# Tuning a nanobody against a Proteus antibiotic biosynthesis monooxygenase

The target is the antibiotic biosynthesis monooxygenase from Proteus.

Target sequence: MIKVIAEDFIKSGSIETVLPLYQELVKASQQEALCISYDLFVDEKDPGHFIFIESWPNKEALDIHCNSEHFRRIIPMIKQYTKAESKITLVNSVFDKNID

Starting nanobody, numbered sequentially along the chain: EVQLLESGGGEVQPGGSLRLSCAASGFTFSDALMSWYRQAPGKQREWVSVISKSGLTEYAESVKGRFTISRDNAKNTLYLQMSSLRAEDTAVYYCARTRIIGYDPYDDSWGQGTLVTVKP

Backbone model:
């Protein structure tokens, strides 16, 4: 299992514009057969700092997500409203998790 | 040089089946993310399906349950089994090699396409 932290930095005047795009992206991504979880959060101290927390079975599943119709269409639309380059971090658990 | 050659298109009645093939050369096929696209007359090219090197798949909603993507790494061949065909499936079908650079997909190689015609 791979976990992804993806951070977008949206211009303050564009937040209302990107929210419907984000909503569509999240819904479609959650419906992908390979998606374990896909959730969007906002930084409590910065309403333009959006944080995706995603889980995928492996890197190949993430690559399929990045090749999806909704990703290929929606991400470039959101990119027009960013104030800084997105930050993407692939993370692993520090401690083993044995799930019953 | 990367080469992709689609075949297996033709005319079919509604509800019929076809299997498309894509012969690949000039790259390590077994490591590649491979996709099918289609383009109906007067429309933009649309994504149909993708398969990873290990066989993980995803499909456009319009073809789920009717189309099956597969690969034979020993033969360097990508397949699309199409069933329950409808008039709206009429299009030129293309295979493509897709690279992911960072989180950006990039289709860097395309075949010439094979025409599928579903009679009304």

All structures and effects on binding described here come from a prediction model, not from laboratory measurements.

## 1. What does Y103->V + Y106->W do in the binder's CDR3 loop?

Prediction: The pair is deleterious, and the starting design remains the running best. Y103 originally rests against target L62, C66, I88 and L90, while Y106 only grazes target R72. The candidate cannot be placed reliably on the target. Valine may be too short for that hydrophobic patch, though the tryptophan could also be responsible.

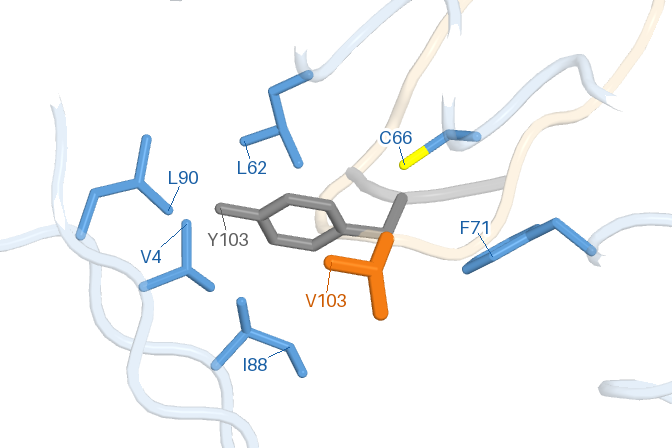
Y103->V near target L62, C66, I88 and L90, with the old side chain gray, the new one orange and target residues blue. Each close-up shows one of several predicted models, with close polar atoms joined by dashes; the description keeps to bonds found in a majority of the models.

## 2. How does K53->H fare in CDR2?

Prediction: Modelled binding is reduced. K53 lies against target E60, and with histidine no dependable binding mode emerges. A shorter, mostly uncharged ring is probably a poorer neighbour for this glutamate than a flexible, positive lysine.

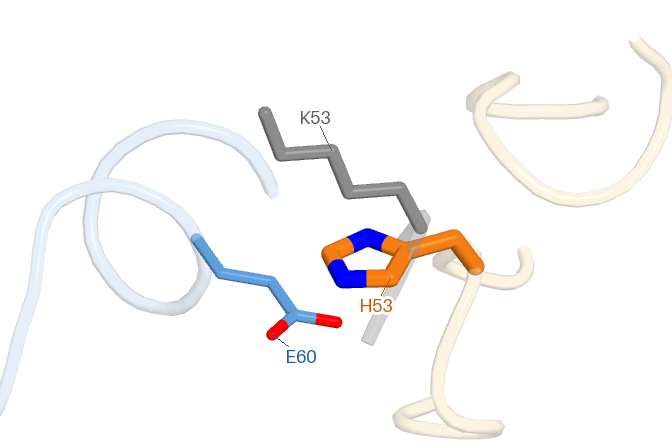
K53->H beside target E60.

## 3. What happens with L56->K in CDR2?

Prediction: This candidate is expected to be a weaker binder. L56 touches target L34 and E60, but the lysine version has no well-defined position on the target. Although lysine could in principle pair with E60, the hydrophobic contact with L34 may matter more.

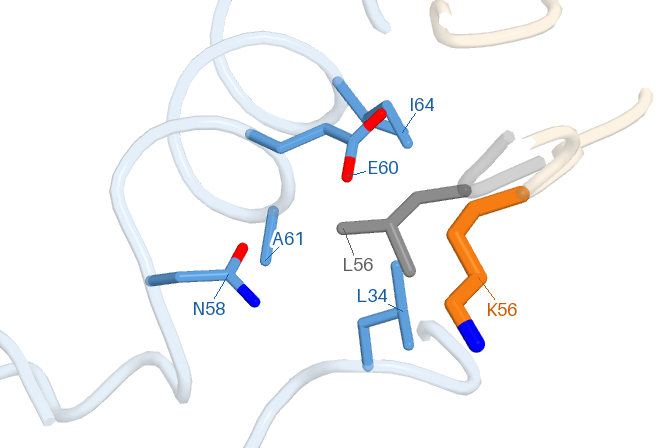
L56->K among target L34, E60, A61 and I64.

## 4. What comes of K53->R + Y103->W, across CDR2 and CDR3?

Prediction: The pair is about neutral and is not kept. R53 retains the contact with target E60 and adds a salt bridge to it. W103 still covers target L62, I88 and L90 but loses C66. These conservative mutations may each be harmless, or their effects may cancel.

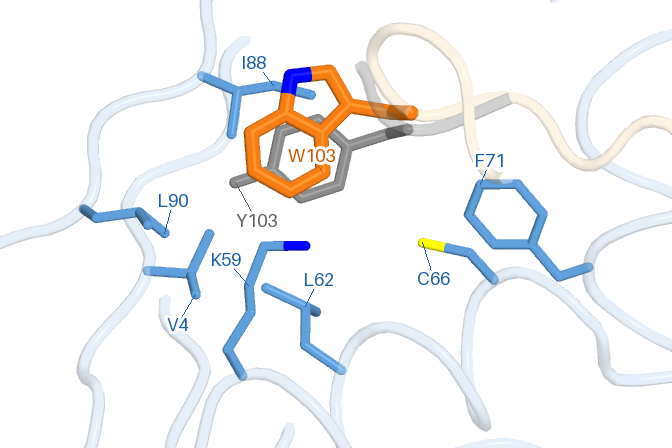
Y103->W near target L62, C66, I88 and L90.

## 5. How does T98->M + I100->Y in CDR3 affect binding?

Prediction: Computed binding is essentially unchanged, so the running best stays. M98 presses against target N67 and R72, which threonine only brushed. Y100 gives up isoleucine's contacts with target D63 and C66 and just reaches N67.

The binder also shifts. Its E58 gains a hydrogen bond to the backbone of target A33 while its S35 loses one to target N67, suggesting a roughly even trade.

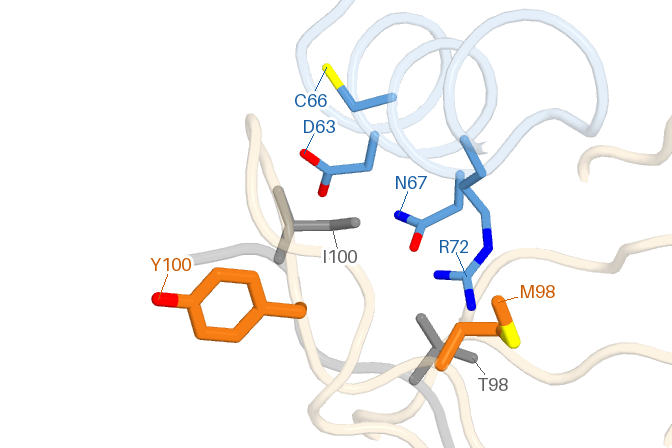
T98->M + I100->Y with target D63, C66, N67 and R72.

## 6. What does L56->V + P105->W do across CDR2 and CDR3?

Prediction: The modelled interface deteriorates. Beforehand, L56 meets target L34 and E60, and P105 nestles against target C66, F71 and R72. Afterwards the binder's placement is uncertain. Valine shortens one contact residue and tryptophan greatly enlarges the other, so either could spoil the fit.

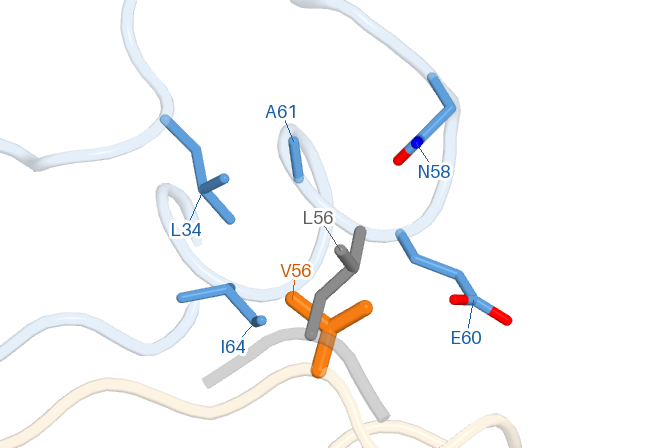
L56->V near target L34, E60, A61 and I64.

## 7. What is the effect of I100->K in CDR3?

Prediction: The mutation is roughly neutral and is not carried forward. Isoleucine contacts target D63 and C66, whereas lysine only skims C66 and makes no salt bridge with D63. Binder Y106 gains a hydrogen bond to the backbone of target C66 as binder S35 loses its bond to target N67. The contacts at position 100 appear replaceable.

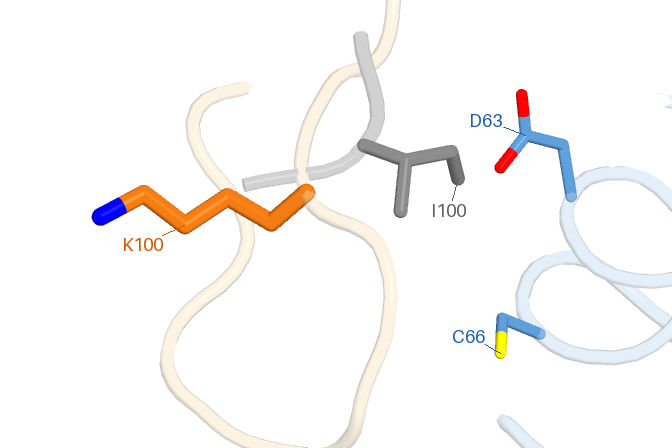
I100->K beside target D63 and C66.

## 8. How does the binder respond to S52->E in CDR2?

Prediction: Weaker binding is expected. S52 hydrogen bonds to target E60 and fits against E60 and I64. The glutamate candidate yields no trustworthy complex, plausibly because it replaces a small hydrogen bond donor with a larger, negative side chain right beside another negative charge.

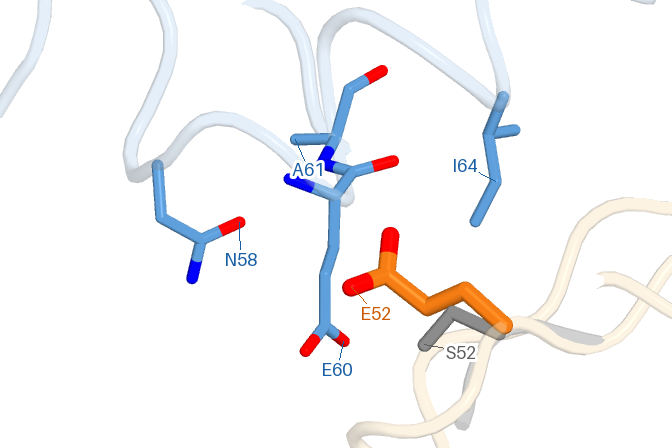
S52->E laid onto the earlier design's pose, near target N58, E60, A61 and I64.

## 9. What happens with Y103->R in CDR3?

Prediction: The mutation is beneficial, and this candidate becomes the running best. Tyrosine lay on target L62, C66, I88 and L90. Arginine keeps I88, adds target F71, and forms a salt bridge with target D8 and a hydrogen bond with target S86.

Its long stem can cover hydrophobic surface while its charged tip reaches polar partners. That apparently outweighs losses elsewhere, including the salt bridge from binder D107 to target R72.

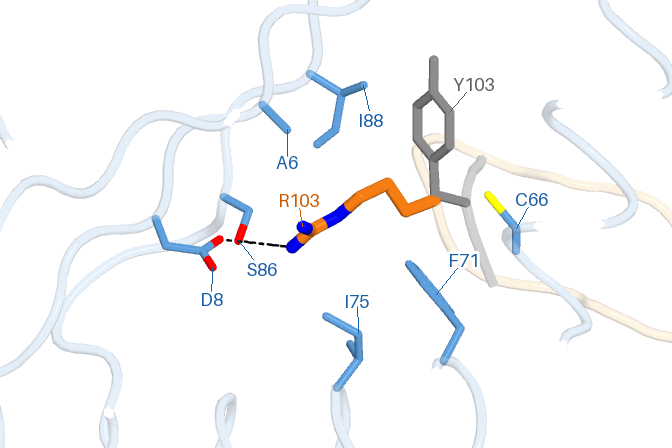
Y103->R with target D8, F71, S86 and I88.

## 10. What comes of L33->T + G102->F, across CDR1 and CDR3?

Prediction: Modelled binding is sharply reduced. L33 lightly touches target D63, I64 and N67, and G102 grazes target I88, yet changing both leaves no reliable binding mode. Such faint contacts explain little. Phenylalanine might crowd the loop or restrict a bend that glycine allows, but its effect cannot be separated from threonine's.

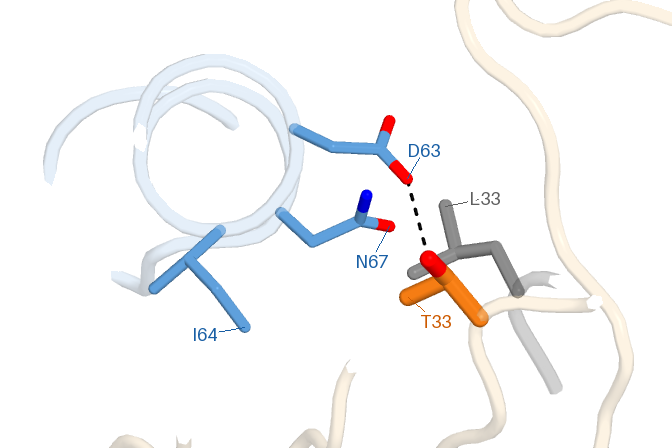
L33->T near target D63, I64 and N67.

## 11. How does I101->L fare in CDR3?

Prediction: The modelled interface improves, and L101 joins R103 in the running best. Neither isoleucine nor leucine touches the target consistently here. Elsewhere, binder L33, V50 and E58 gain contacts with target N67, I64 and E32 respectively, while binder framework residues Y37 and W47 release target R72. The benefit seems indirect, perhaps through loop shape, and the contacts do not establish a cause.

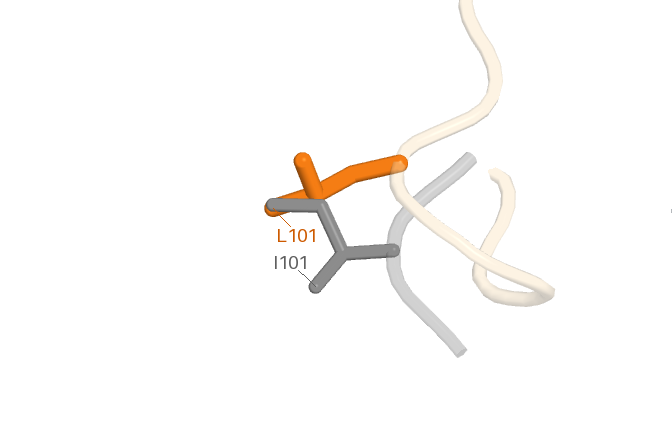
I101->L, with no target residue close enough to be drawn.

## 12. What does R103->V do in CDR3?

Prediction: This candidate is expected to be a much weaker binder. In the running best, R103 leans on target F71 and I88. Valine reaches neither and only brushes target K59, and binder D104 loses its salt bridge to target K79. With just one mutation involved, the result suggests that position 103 needs more reach than valine offers.

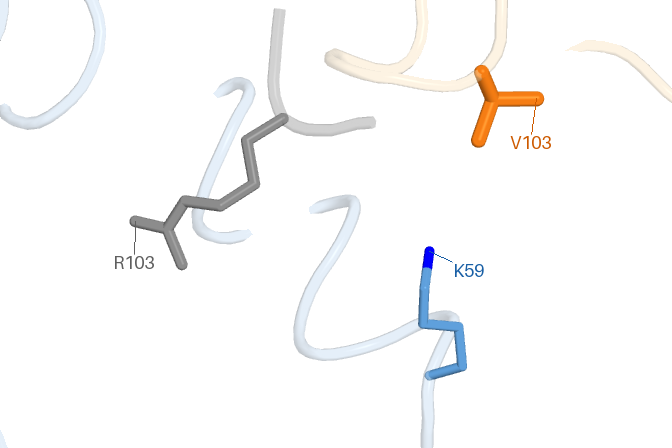
R103->V near target K59, with the old binder laid onto the new pose.

## 13. How does V50->Y + P105->L, in CDR2 and CDR3, affect binding?

Prediction: The pair is strongly deleterious. V50 sits against target I64 and P105 against target R72, and once both are replaced the model finds no convincing arrangement. Both side chains grow, so crowding is plausible, though either site could be the cause.

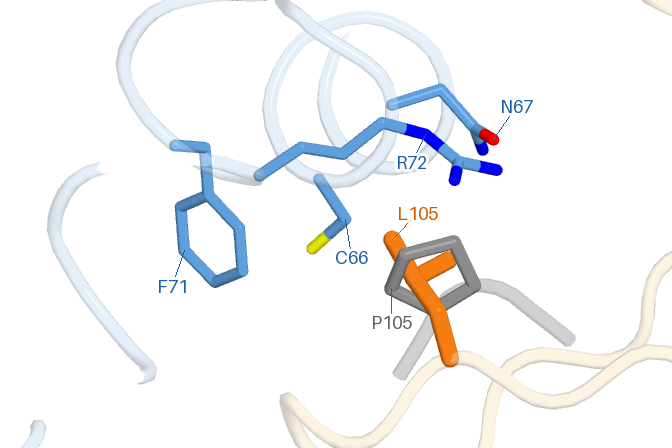
P105->L near target C66, N67, F71 and R72.

## 14. What is the effect of I100->T + P105->G in CDR3?

Prediction: Computed binding stays about the same, and the pair is not kept. T100 preserves isoleucine's contact with target C66. G105 drops proline's contact with target R72, but binder Y106 takes it up. That handover may be why the proline is dispensable here.

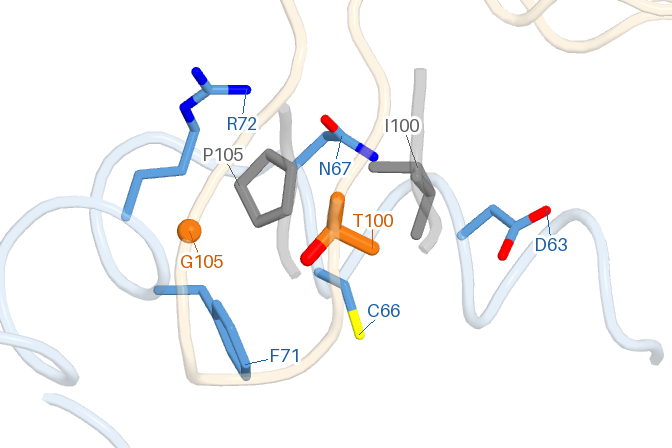
I100->T + P105->G with target D63, C66, N67, F71 and R72.

## 15. What happens with D104->E in CDR3?

Prediction: The modelled interface deteriorates. Glutamate keeps aspartate's salt bridge to target K79 and also lies against that lysine, so the local contacts do not explain the decline. Farther away, binder E58 loses its contact with target E32 and its hydrogen bond to target A33. The longer side chain may nudge the rest of the interface.

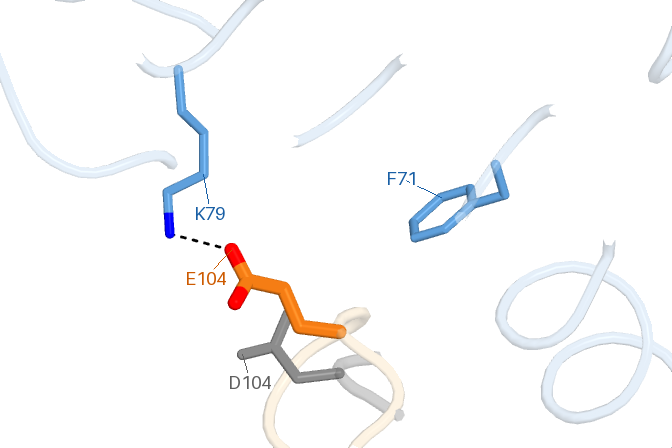
D104->E beside target F71 and K79.

## 16. What comes of L56->D + G102->I, across CDR2 and CDR3?

Prediction: Far weaker binding is expected. L56 covers target L34 and E60, G102 has no consistent partner, and the candidate lacks a credible bound position. Aspartate would remove hydrophobic contact and bring a like charge close to E60, while isoleucine could stiffen CDR3. Either or both may contribute.

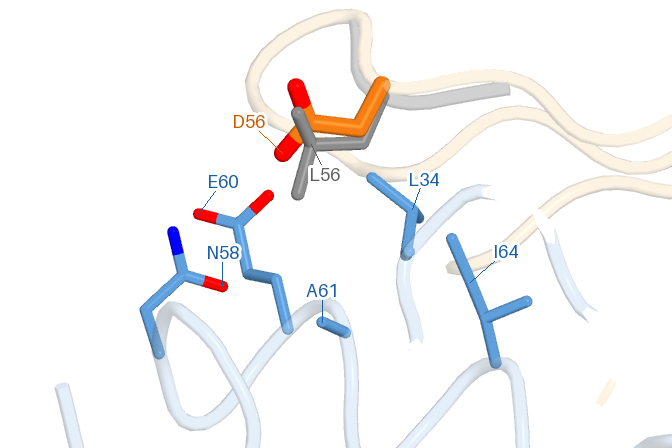
L56->D laid onto the earlier design's pose, near target L34, E60, A61 and I64.

## 17. How does R99->V + P105->E fare in CDR3?

Prediction: Modelled binding is greatly improved, and both mutations enter the running best. Position 99 has no lasting target contact before or after, and E105 gives up proline's contact with target R72. Binder Y106 now settles against target C66 and R72 and hydrogen bonds to the C66 backbone, while binder T98 loses a hydrogen bond to target N67.

The pair may reshape the loop in Y106's favor. However, similar Y106 contacts appear in neutral candidates 7 and 14, so this explanation is incomplete, and neither mutation can take sole credit.

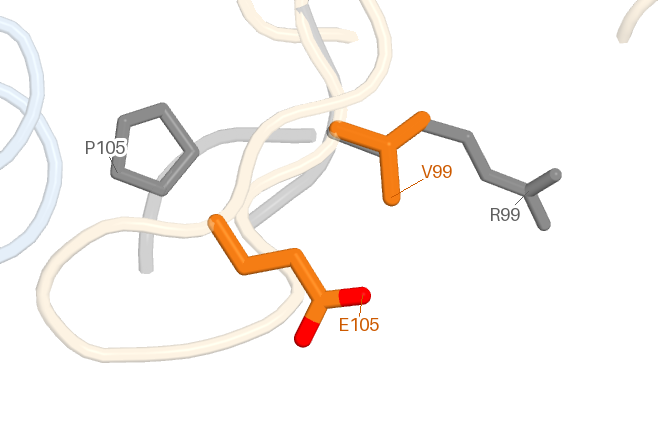
R99->V + P105->E, with the old binder laid onto the new pose and no target residue close enough to be drawn.

## 18. What does R103->Y + Y106->I do in CDR3?

Prediction: The pair is strongly deleterious and is discarded. Y103 spreads over a broad target patch including V4, A6, L62, F71 and I88, and hydrogen bonds to target E54, but forfeits arginine's links to target D8 and S86. I106 keeps target R72 while losing both the contact and the hydrogen bond with target C66. Broader packing apparently fails to replace the lost interactions, though each mutation's share is unknown.

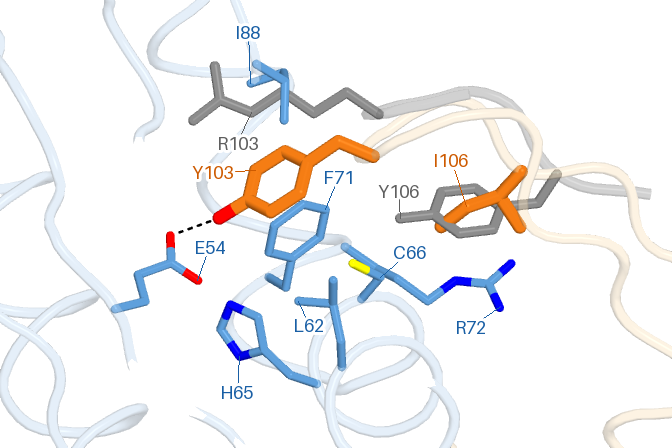
R103->Y + Y106->I with target E54, L62, C66, F71, R72 and I88.

## What this target wants from a binder

The overall best is candidate 17, which carries R99->V + I101->L + Y103->R + P105->E. It has a confidently modelled interface and is expected to be a much stronger binder than the starting design.

Final sequence: EVQLLESGGGEVQPGGSLRLSCAASGFTFSDALMSWYRQAPGKQREWVSVISKSGLTEYAESVKGRFTISRDNAKNTLYLQMSSLRAEDTAVYYCARTVILGRDEYDDSWGQGTLVTVKP

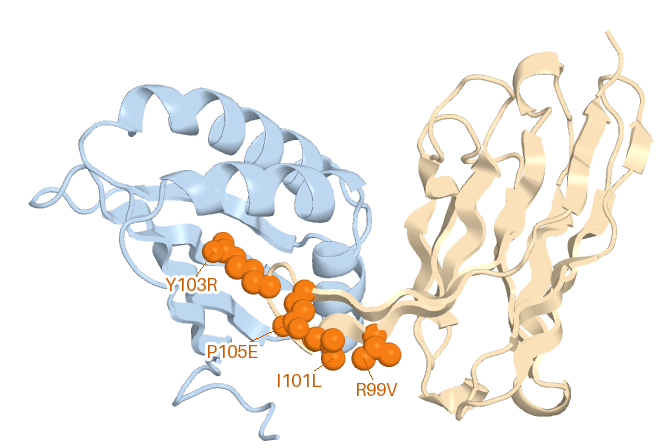
The final complex, with the target pale blue, the binder pale orange and the side chains that differ from the start as orange spheres.

In CDR2, the predictions favor small hydrogen bond donors, S52 and S54, around target E60, with a long positive side chain beside them at 53. Hydrophobic V50 and L56 cover target I64 and L34, and binder E58 bonds to the backbone of target A33 and L34.

In CDR3, they favor arginine at 103, spanning target F71, I75 and I88 to reach D8 and S86. Aspartate is preferred to glutamate at 104, opposite target K79. Binder Y106 engages target C66 and R72, and binder D108 adds a salt bridge to R72. Position 100 tolerates variety, while L101 and the V99 and E105 pair help without steady target contacts of their own.

The predictions argue against glutamate at binder position 52, histidine at 53, lysine at 56 and valine at 103. Larger side chains at 50 and 102, and bulky hydrophobic ones at 105, also look risky, although that evidence comes only from paired mutations.